Scientist: The target is a glutaredoxin domain-containing protein from Cafeteria roenbergensis: MPRLLTVSAASRAEDDSHDDFKPVSKVDTSNVSETISKIVTENPIVLFMKGTPQQPMCGFSNRVVMIMNMHGLPYHAVNVLADPAIREGIKAFSDWPTIPQLYVKGEFVGGCDIVSDMHEDGSLADTLKAAE

The starting antibody Fv, numbered sequentially along each chain, is: VH: QVQLQQSDAELVKPGASVKISCKASGYTSIEDVMHWVKQKPEQGLEWIGYIDIDEGDTKYNEKFKGKATLTADKSSSTAYMQLNSLTSEDSAVYFCKMIYRGYWGQGTTLTVSS VL: DIVMTQSQKFMSTSLGNRVSVTCKASQNVNKFLAWFQQKPGQSPKTLIYSATKRNSGVPDRFTGSGSGTDFTLTINNVQSEDLAEYFCQQYRRMRLTFGGGTKLEIK

Backbone model:
Amino acid sequence: MPRLLTVSAASRAEDDSHDDFKPVSKVDTSNVSETISKIVTENPIVLFMKGTPQQPMCGFSNRVVMIMNMHGLPYHAVNVLADPAIREGIKAFSDWPTIPQLYVKGEFVGGCDIVSDMHEDGSLADTLKAAE
Amino acid sequence: QVQLQQSDAELVKPGASVKISCKASGYTSIEDVMHWVKQKPEQGLEWIGYIDIDEGDTKYNEKFKGKATLTADKSSSTAYMQLNSLTSEDSAVYFCKMIYRGYWGQGTTLTVSS
Amino acid sequence: DIVMTQSQKFMSTSLGNRVSVTCKASQNVNKFLAWFQQKPGQSPKTLIYSATKRNSGVPDRFTGSGSGTDFTLTINNVQSEDLAEYFCQQYRRMRLTFGGGTKLEIK
């Protein structure tokens, strides 16, 4: 595992050069962008969520997990509550302000409401099958 | 269904400030943020920024930093936009909107007149 | 910024005709594209989201097509109540950007 974002706040190249001088309330997201990119490119299907698939921690994440269970395909889950840097970093990475977020073949698909709509109209199955 | 109800039209003098509200009702716990958009007569639409009513996170169009301040009251599902140091260039219709299913508020007309 | 271009500023047609409004994005927005209608003196109403999905209550004579950078709103069997301005909007990036609008007139 690469260094955790918070312990590596001083070591990243681009956007993080000034984060070391800021109040503790700001999360350094520069190294996290590379980590997130690696996760979504190395795994065919990725779900960033609050909690885990076994124990979702919000209703929106739970709904996406239930939908994913209906499709039955394996996926990589990332619990953003376990890493505040990932939680803030994923919002900047996708330019999407909410959790959960589903990625297929490295592309952002949507959050809970979009994934739910795709499930209801059948297009989610096609999207997920393309990752096999 | 979500409905977005905005505060009434405002007629104000240059240099004043105004605070426009947008109350979400219906299903208000959706995973969306409240955007604010400016429309002048016979002109395009201009994105001002957004606020997450639940978490308080904001993002602004650079053009509106210092002009607009976005706040929210989670308990009432209401977003607010304060516009400062008003000039005639701020006269417009202002909309709140959500992205999912594209809900729009009814608009708040601001007239800045001496 | 992702620039949204509607090359047709004005269109004039007759009742019952078919019209197509086009929208081009300067960058790939996948299917994160909405079409909305604004009648004179009224607030916008979203017709299409996800490039192709009709919003609740929108007549099926409105259809959206395209993905990526090229999008079309097609209005079949144009009705008198379709007198309005039509805009595209990308939401792939939360810095939302809008097309310049296309005004439809009914003869």
């Amino acid at each position: 595992m690469p260094r955790l974002l918070t312990v590596s706040a001083a070591s990243r190249a681009e956007d993080d050069s000034h984060d070391d001088f800021k109040p503790v309330s700001k999360v350094d997201t520069s190294n996290v962008s590379e980590t997130i990119s690696k996760i979504v490119t190395e795994n065919p299907i990725v779900l960033f969520m609050k909690g885990t698939p076994q124990q979702p921690m919000c209703g929106f994440s739970n709904r996406v997990v239930m939908i994913m269970n209906m499709h039955g395909l394996p996926y990589h889950a990332v619990n953003v509550l376990a890493d505040p840097a990932i939680r803030e970093g994923i919002k900047a990475f996708s330019d999407w302000p909410t959790i959960p977020q589903l990625y297929v073949k490295g592309e952002f698909v949507g959050g809970c409401d979009i994934v739910s709509d795709m499930h209801e109209d059948g297009s989610l199955a096609d999207t997920l099958k393309a990752a096999e | 269904q979500v409905q977005l109800q905005q505060s009434d039209a405002e007629l104000v003098k240059p240099g004043a400030s105004v605070k426009i509200s947008c109350k979400a009702s219906g299903y208000t716990s959706i995973e969306d943020v409240m955007h604010w958009v400016k429309q002048k007569p016979e002109q395009g639409l201009e994105w001002i920024g957004y606020i997450d009513i639940d978490e308080g996170d904001t993002k602004y169009n650079e053009k509106f930093k210092g002009k607009a301040t976005l706040t929210a009251d989670k308990s009432s599902s209401t977003a607010y936009m304060q516009l400062n140091s008003l000039t005639s260039e701020d006269s417009a219709v202002y909309f709140c909107k959500m992205i999912y299913r594209g809900y729009w508020g009814q608009g708040t007309t601001l007239t800045v007149s001496s | 910024d992702i620039v949204m271009t509607q090359s047709q500023k004005f269109m004039s047609t007759s009742l019952g005709n078919r019209v197509s409004v086009t929208c081009k994005a300067s960058q790939n927005v996948n299917k994160f594209l909405a079409w909305f209608q604004q009648k004179p003196g009224q607030s916008p109403k979203t017709l299409i989201y996800s490039a192709t999905k009709r919003n609740s209550g929108v007549p099926d004579r409105f259809t959206g097509s395209g993905s990526g950078t090229d999008f079309t709103l097609t209005i079949n069997n144009v009705q008198s109540e379709d007198l309005a301005e039509y805009f595209c909007q990308q939401y792939r990036r939360m810095r939302l950007t809008f097309g310049g609008g296309t005004k439809l007139e009914i003869k």

Colleague: Every structure and binding outcome here is a prediction from a modelled interface, not a measurement.

Scientist: What happens with heavy E55W plus light R92Y?

Colleague: Heavy Glu55 forms salt bridges with target Lys50, Arg87 and Lys91, while light Arg92 hydrogen-bonds to the target's Ser94 backbone. Predicted affinity falls sharply. No reliable pose emerges. Losing an acid amid those basic residues is plausibly costly, but either mutation could be responsible.

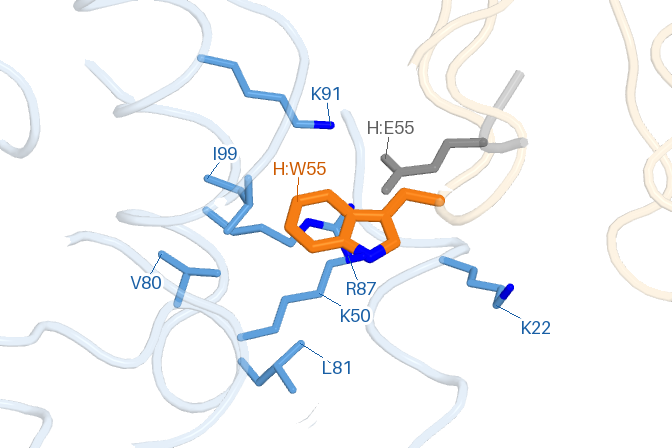
Heavy E55W near target Lys50, Arg87 and Lys91, with the old side chain gray, the new orange and target residues blue. Throughout, dashed lines are the polar contacts of just the one model drawn; the text goes by what most predictions agree on, which may be fewer bonds.

Scientist: And heavy R101S?

Colleague: Arg101 pairs with target Asp117. The variant ranks far lower than the parent. Its placement is uncertain, but serine is probably too short to reach that acid.

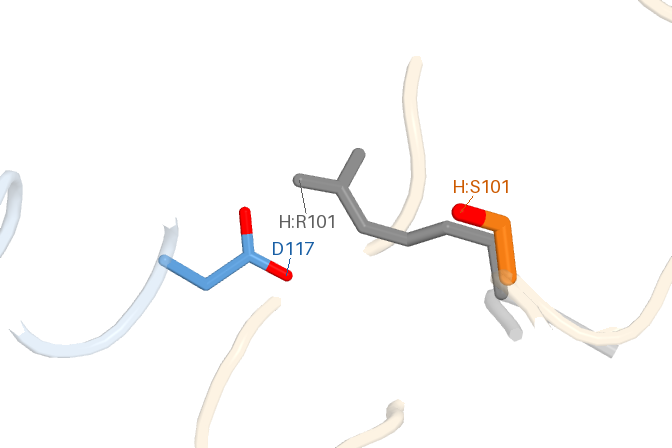
Heavy R101S beside target Asp117.

Scientist: What about heavy D52S?

Colleague: Asp52 has no stable target contact. The modelled interaction gets stronger, making this the parent. Ser52 has none either, but heavy Glu31 gains a hydrogen bond to the target's Phe60 backbone, heavy Asp54 pairs with target Lys50, and heavy Ile99 meets target Pro97. The benefit seems indirect.

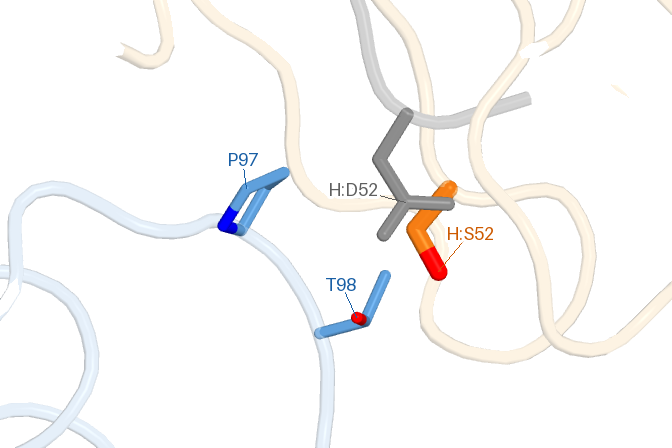
Heavy D52S near target Pro97 and Thr98.

Scientist: Suppose heavy Y100F accompanies heavy R101S?

Colleague: Tyr100 rests against target Asp113, and Arg101 bridges to target Asp117. The calculation strongly disfavors the pair. In a shifted pose, Phe100 contacts target Trp96, Asp113 and Ile114, but Ser101 holds nothing. Given its earlier result, R101S could explain the drop.

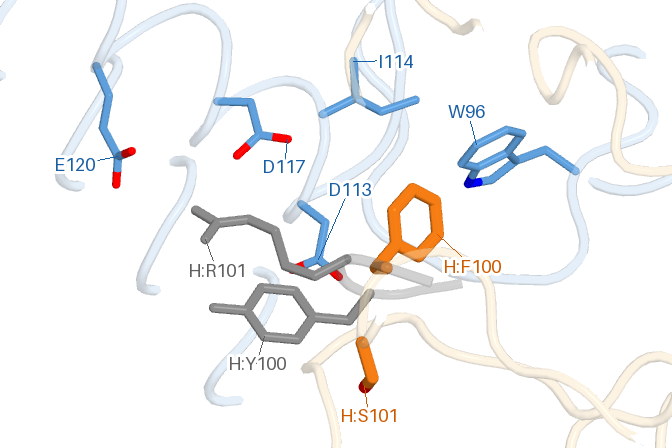
Heavy Y100F and R101S with target Trp96, Asp113, Ile114 and Asp117.

Scientist: How does heavy I30V fare?

Colleague: Ile30 makes no lasting target contact. Predicted affinity falls steeply. Val30 grazes target Phe60, while the pose moves and heavy Glu31 loses target Cys58 and Phe60, which may account for the cost.

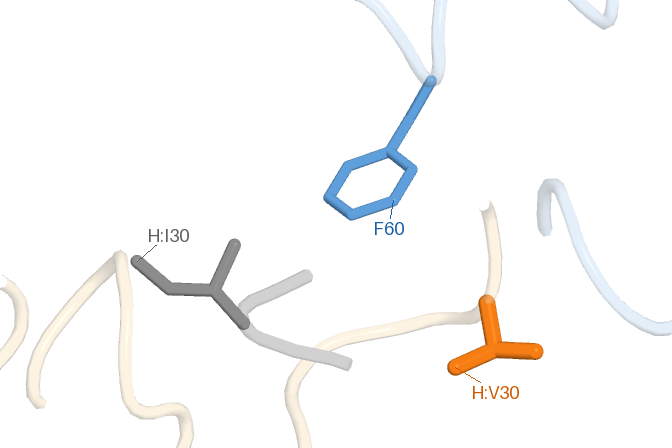
Heavy I30V near target Phe60, with the old binder overlaid on the new pose.

Scientist: And heavy S29F?

Colleague: Ser29 also lacks a consistent partner. This variant ranks lower. Phe29 lies against target Gly59, but the binder shifts, heavy Glu31 changes partners, and heavy Ile99 leaves target Trp96. The added packing apparently doesn't compensate in this parent.

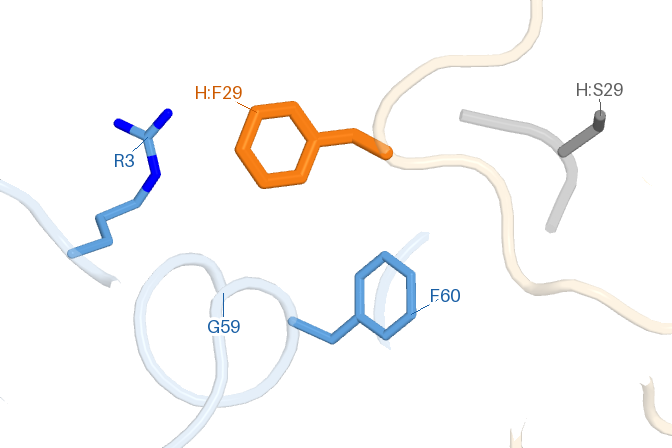
Heavy S29F near target Gly59 and Phe60, with the old binder overlaid on the new pose.

Scientist: What does light Y91H do?

Colleague: Tyr91 packs against target Trp96. The modelled interaction gets weaker. His91 still meets that tryptophan, but the pose shifts and heavy Ile99 loses it. A smaller, more polar ring may suit this patch less.

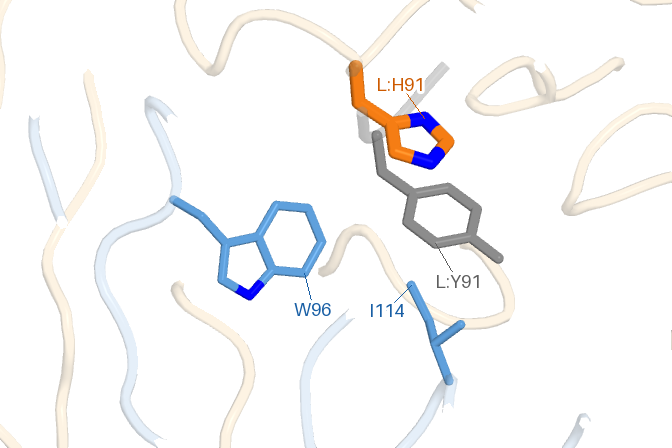
Light Y91H with target Trp96 and Ile114.

Scientist: How about heavy Y27K?

Colleague: Tyr27 hydrogen-bonds to target Asp113. The mutation is disfavored by the calculation. Despite its positive charge, Lys27 finds no stable partner, and the pose moves. The lost hydrogen bond may have helped position the loop.

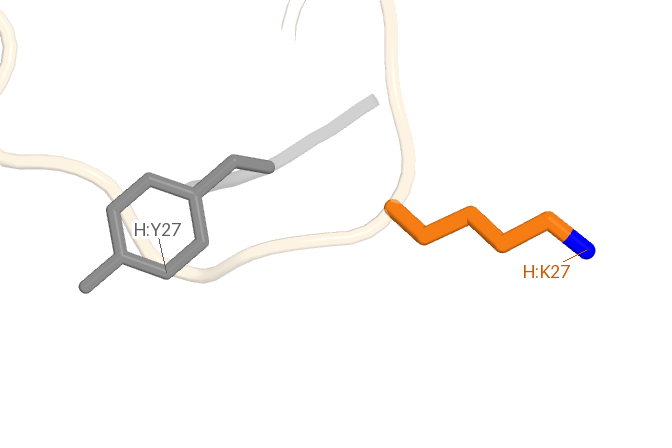
Heavy Y27K, with the old binder overlaid on the new pose and no target residue close enough to draw.

Scientist: What if heavy I30V comes with heavy D32L?

Colleague: Ile30 has no regular contact, while Asp32 sits near the like-charged target Asp113. Predicted affinity rises, and both mutations join the parent. In the new pose Val30 touches target Asp113, heavy Ser29's backbone bonds to target Arg63, and heavy Glu31 bonds to target Thr98. Leu32 has no lasting contact. Since I30V alone ranks far lower, relief of charge repulsion by D32L is a likely explanation.

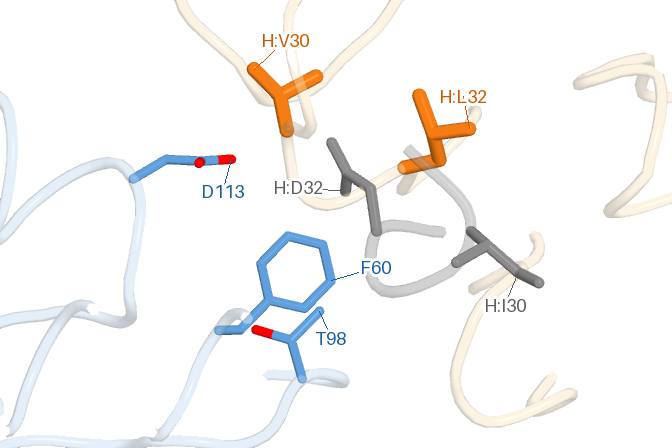
Heavy I30V and D32L near target Phe60, Thr98 and Asp113.

Scientist: And light Y91F?

Colleague: In this parent, Tyr91 only brushes target Trp96. The variant ranks higher and is carried forward. Phe91 sits more fully against the tryptophan, suggesting that removing the hydroxyl lets the ring settle closer.

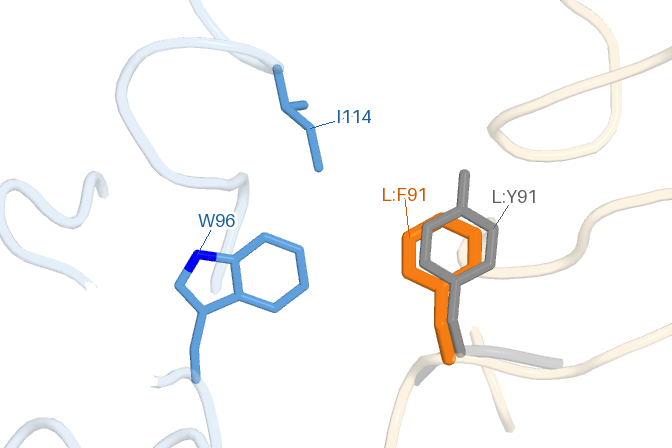
Light Y91F with target Trp96 and Ile114.

Scientist: What comes of heavy S29H with light M94K?

Colleague: Heavy Ser29 skims target Phe60, Arg63 and Asp113. Light Met94 lies along target Asp95, Trp96 and Pro97, its backbone bonding to the aspartate. The modelled interaction gets much weaker. His29 has no stable contact, and Lys94 adds a backbone bond to target Asp95 but loses Pro97. Heavy Glu31 also loses bonds to the target backbone. Either mutation could drive this.

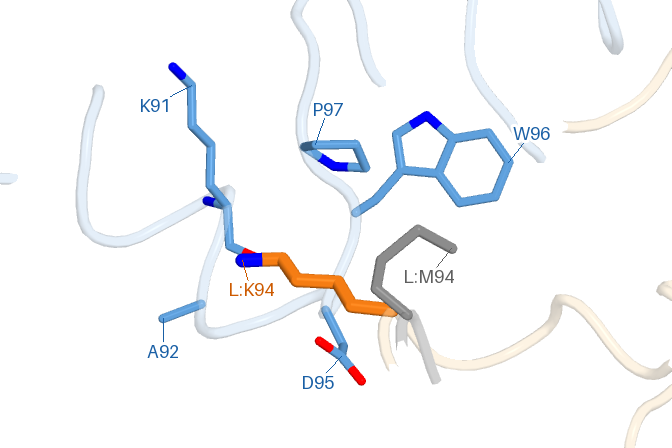
Light M94K beside target Asp95, Trp96 and Pro97.

Scientist: And heavy I99S with light F91I?

Colleague: Both original residues press against target Trp96. Predicted affinity falls a long way. Heavy Ser99 loses contact, light Ile91 hardly reaches the ring, and heavy Arg101's salt bridge disappears. Stripping hydrophobic cover from the tryptophan probably hurts, though each mutation's share is unknown.

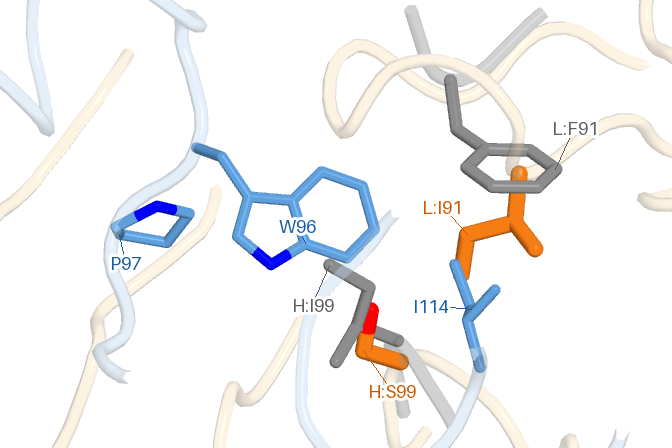
Heavy I99S and light F91I with target Trp96, Pro97 and Ile114.

Scientist: What about light R92K?

Colleague: Arg92 donates a hydrogen bond to the target's Ser94 backbone. The calculation heavily disfavors the swap. Lys92 merely grazes that serine, and both heavy Ile99 and light Phe91 lose their packing against target Trp96. Arginine's reach and bonding geometry seem to matter beyond its charge.

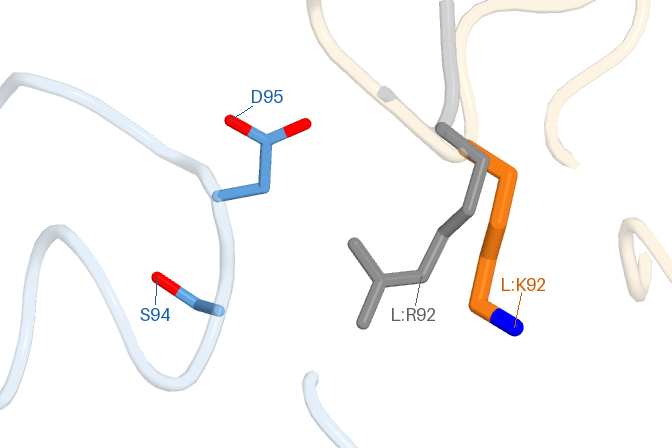
Light R92K near target Ser94 and Asp95.

Scientist: How do heavy S29F and M34F do together?

Colleague: Ser29 lightly touches target Phe60, Arg63 and Asp113, and Met34 has no consistent target contact. The pair is favored by the calculation and becomes the parent. Phe29 settles against target Gly59, Phe60 and Arg63, while Phe34 stays off the target. That packing may help, but S29F alone ranks lower in an earlier parent, so any benefit may depend on M34F or the intervening mutations.

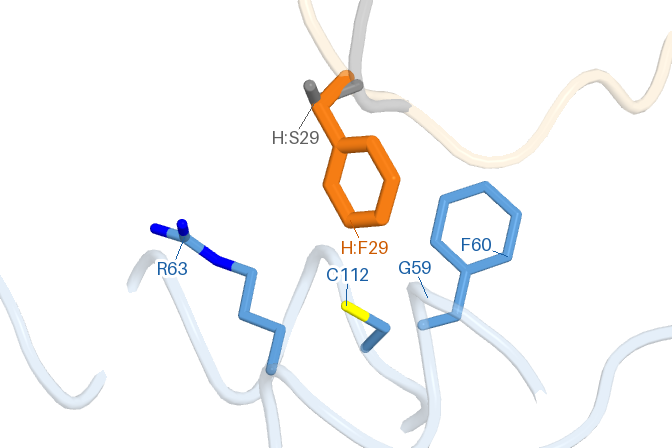
Heavy S29F with target Gly59, Phe60 and Arg63.

Scientist: What happens with heavy V33S and light R93N?

Colleague: Heavy Val33 contacts target Pro97, and light Arg93 leans on target Asp95. This ranks far lower. Asn93 adds a hydrogen bond to that aspartate, but Ser33 leaves the proline and just brushes target Thr98, while heavy Phe29 loses target Gly59 and Phe60. Lost nonpolar packing may outweigh the new bond, though neither mutation is isolated.

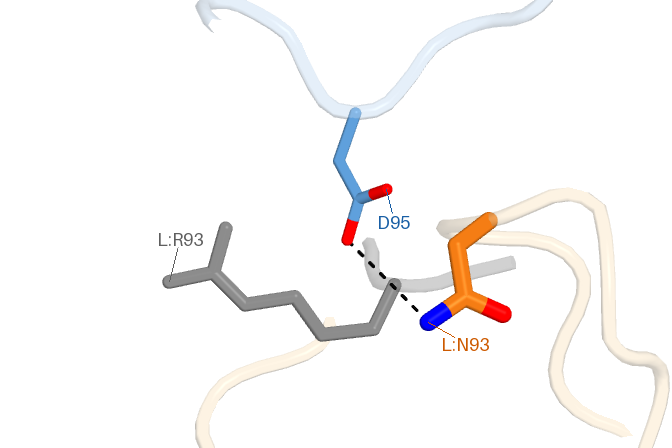
Light R93N beside target Asp95.

Scientist: And heavy V30I?

Colleague: Val30 makes glancing contact with target Phe60 and Asp113. Predicted affinity is essentially unchanged, so the parent keeps valine. Ile30 touches the same residues just as lightly, which supports D32L as the useful half of the earlier pair.

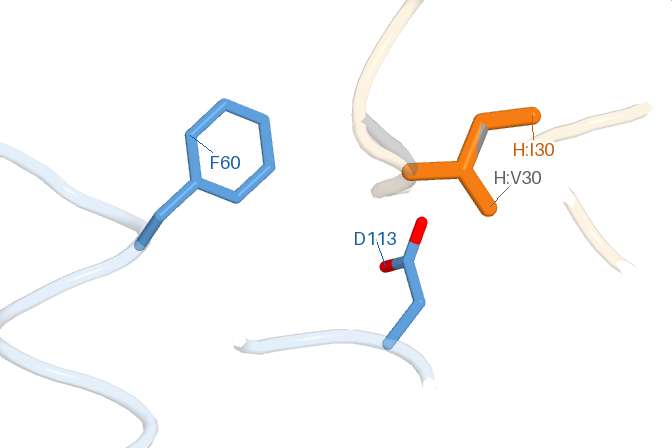
Heavy V30I near target Phe60 and Asp113.

Scientist: What does heavy R101H do?

Colleague: Arg101 forms its salt bridge with target Asp117. The variant ranks about level, and arginine stays. His101 hydrogen-bonds to and packs against that aspartate, although light Tyr49 loses its hold there. Unlike serine, histidine reaches the acid, so a salt bridge appears optional.

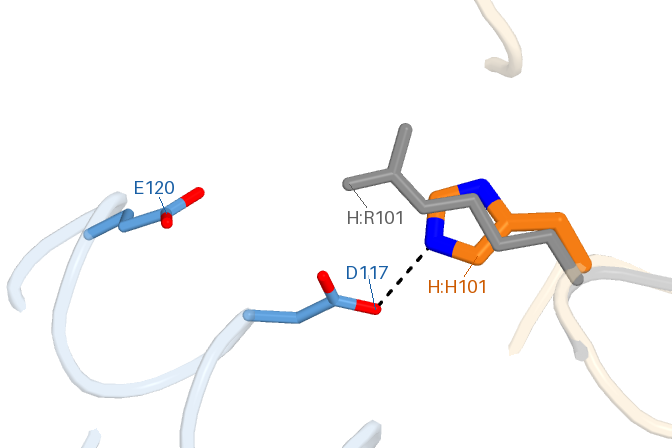
Heavy R101H with target Asp117 and Glu120.

Scientist: Which design ranks highest overall?

Colleague: The one carrying heavy S29F, I30V, D32L, M34F and D52S with light Y91F. Its predicted affinity is far above the start's, and its interface is confidently modelled: VH: QVQLQQSDAELVKPGASVKISCKASGYTFVELVFHWVKQKPEQGLEWIGYISIDEGDTKYNEKFKGKATLTADKSSSTAYMQLNSLTSEDSAVYFCKMIYRGYWGQGTTLTVSS VL: DIVMTQSQKFMSTSLGNRVSVTCKASQNVNKFLAWFQQKPGQSPKTLIYSATKRNSGVPDRFTGSGSGTDFTLTINNVQSEDLAEYFCQQFRRMRLTFGGGTKLEIK

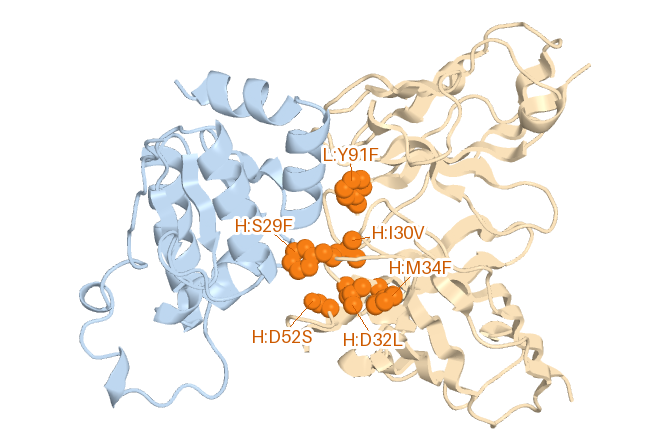
The final complex, with the target pale blue, the binder pale orange and side chains that differ from the start as orange spheres.

Scientist: So what does this target want from a binder?

Colleague: The predictions favor hydrophobic cover over target Trp96 and Pro97, supplied by heavy Val33, Tyr50 and Ile99 and light Phe32, Phe91 and Met94. Around that patch, they favor an acid at heavy 55 facing target Lys50, Arg87 and Lys91, arginine at light 92 for the target's Ser94 backbone, and arginine or histidine at heavy 101 for target Asp117.

In the first heavy-chain loop, the favored design has Glu31 bonding to target Thr98 and the backbone of target Cys112 and Asp113. An aromatic ring at heavy 29 covers target Gly59, Phe60 and Arg63, though it is favored only alongside other mutations.

The calculations argue against acids at heavy 32 and 52, serine at heavy 101, lysine at heavy 27 or light 92, and smaller or more polar side chains around the target's tryptophan and proline.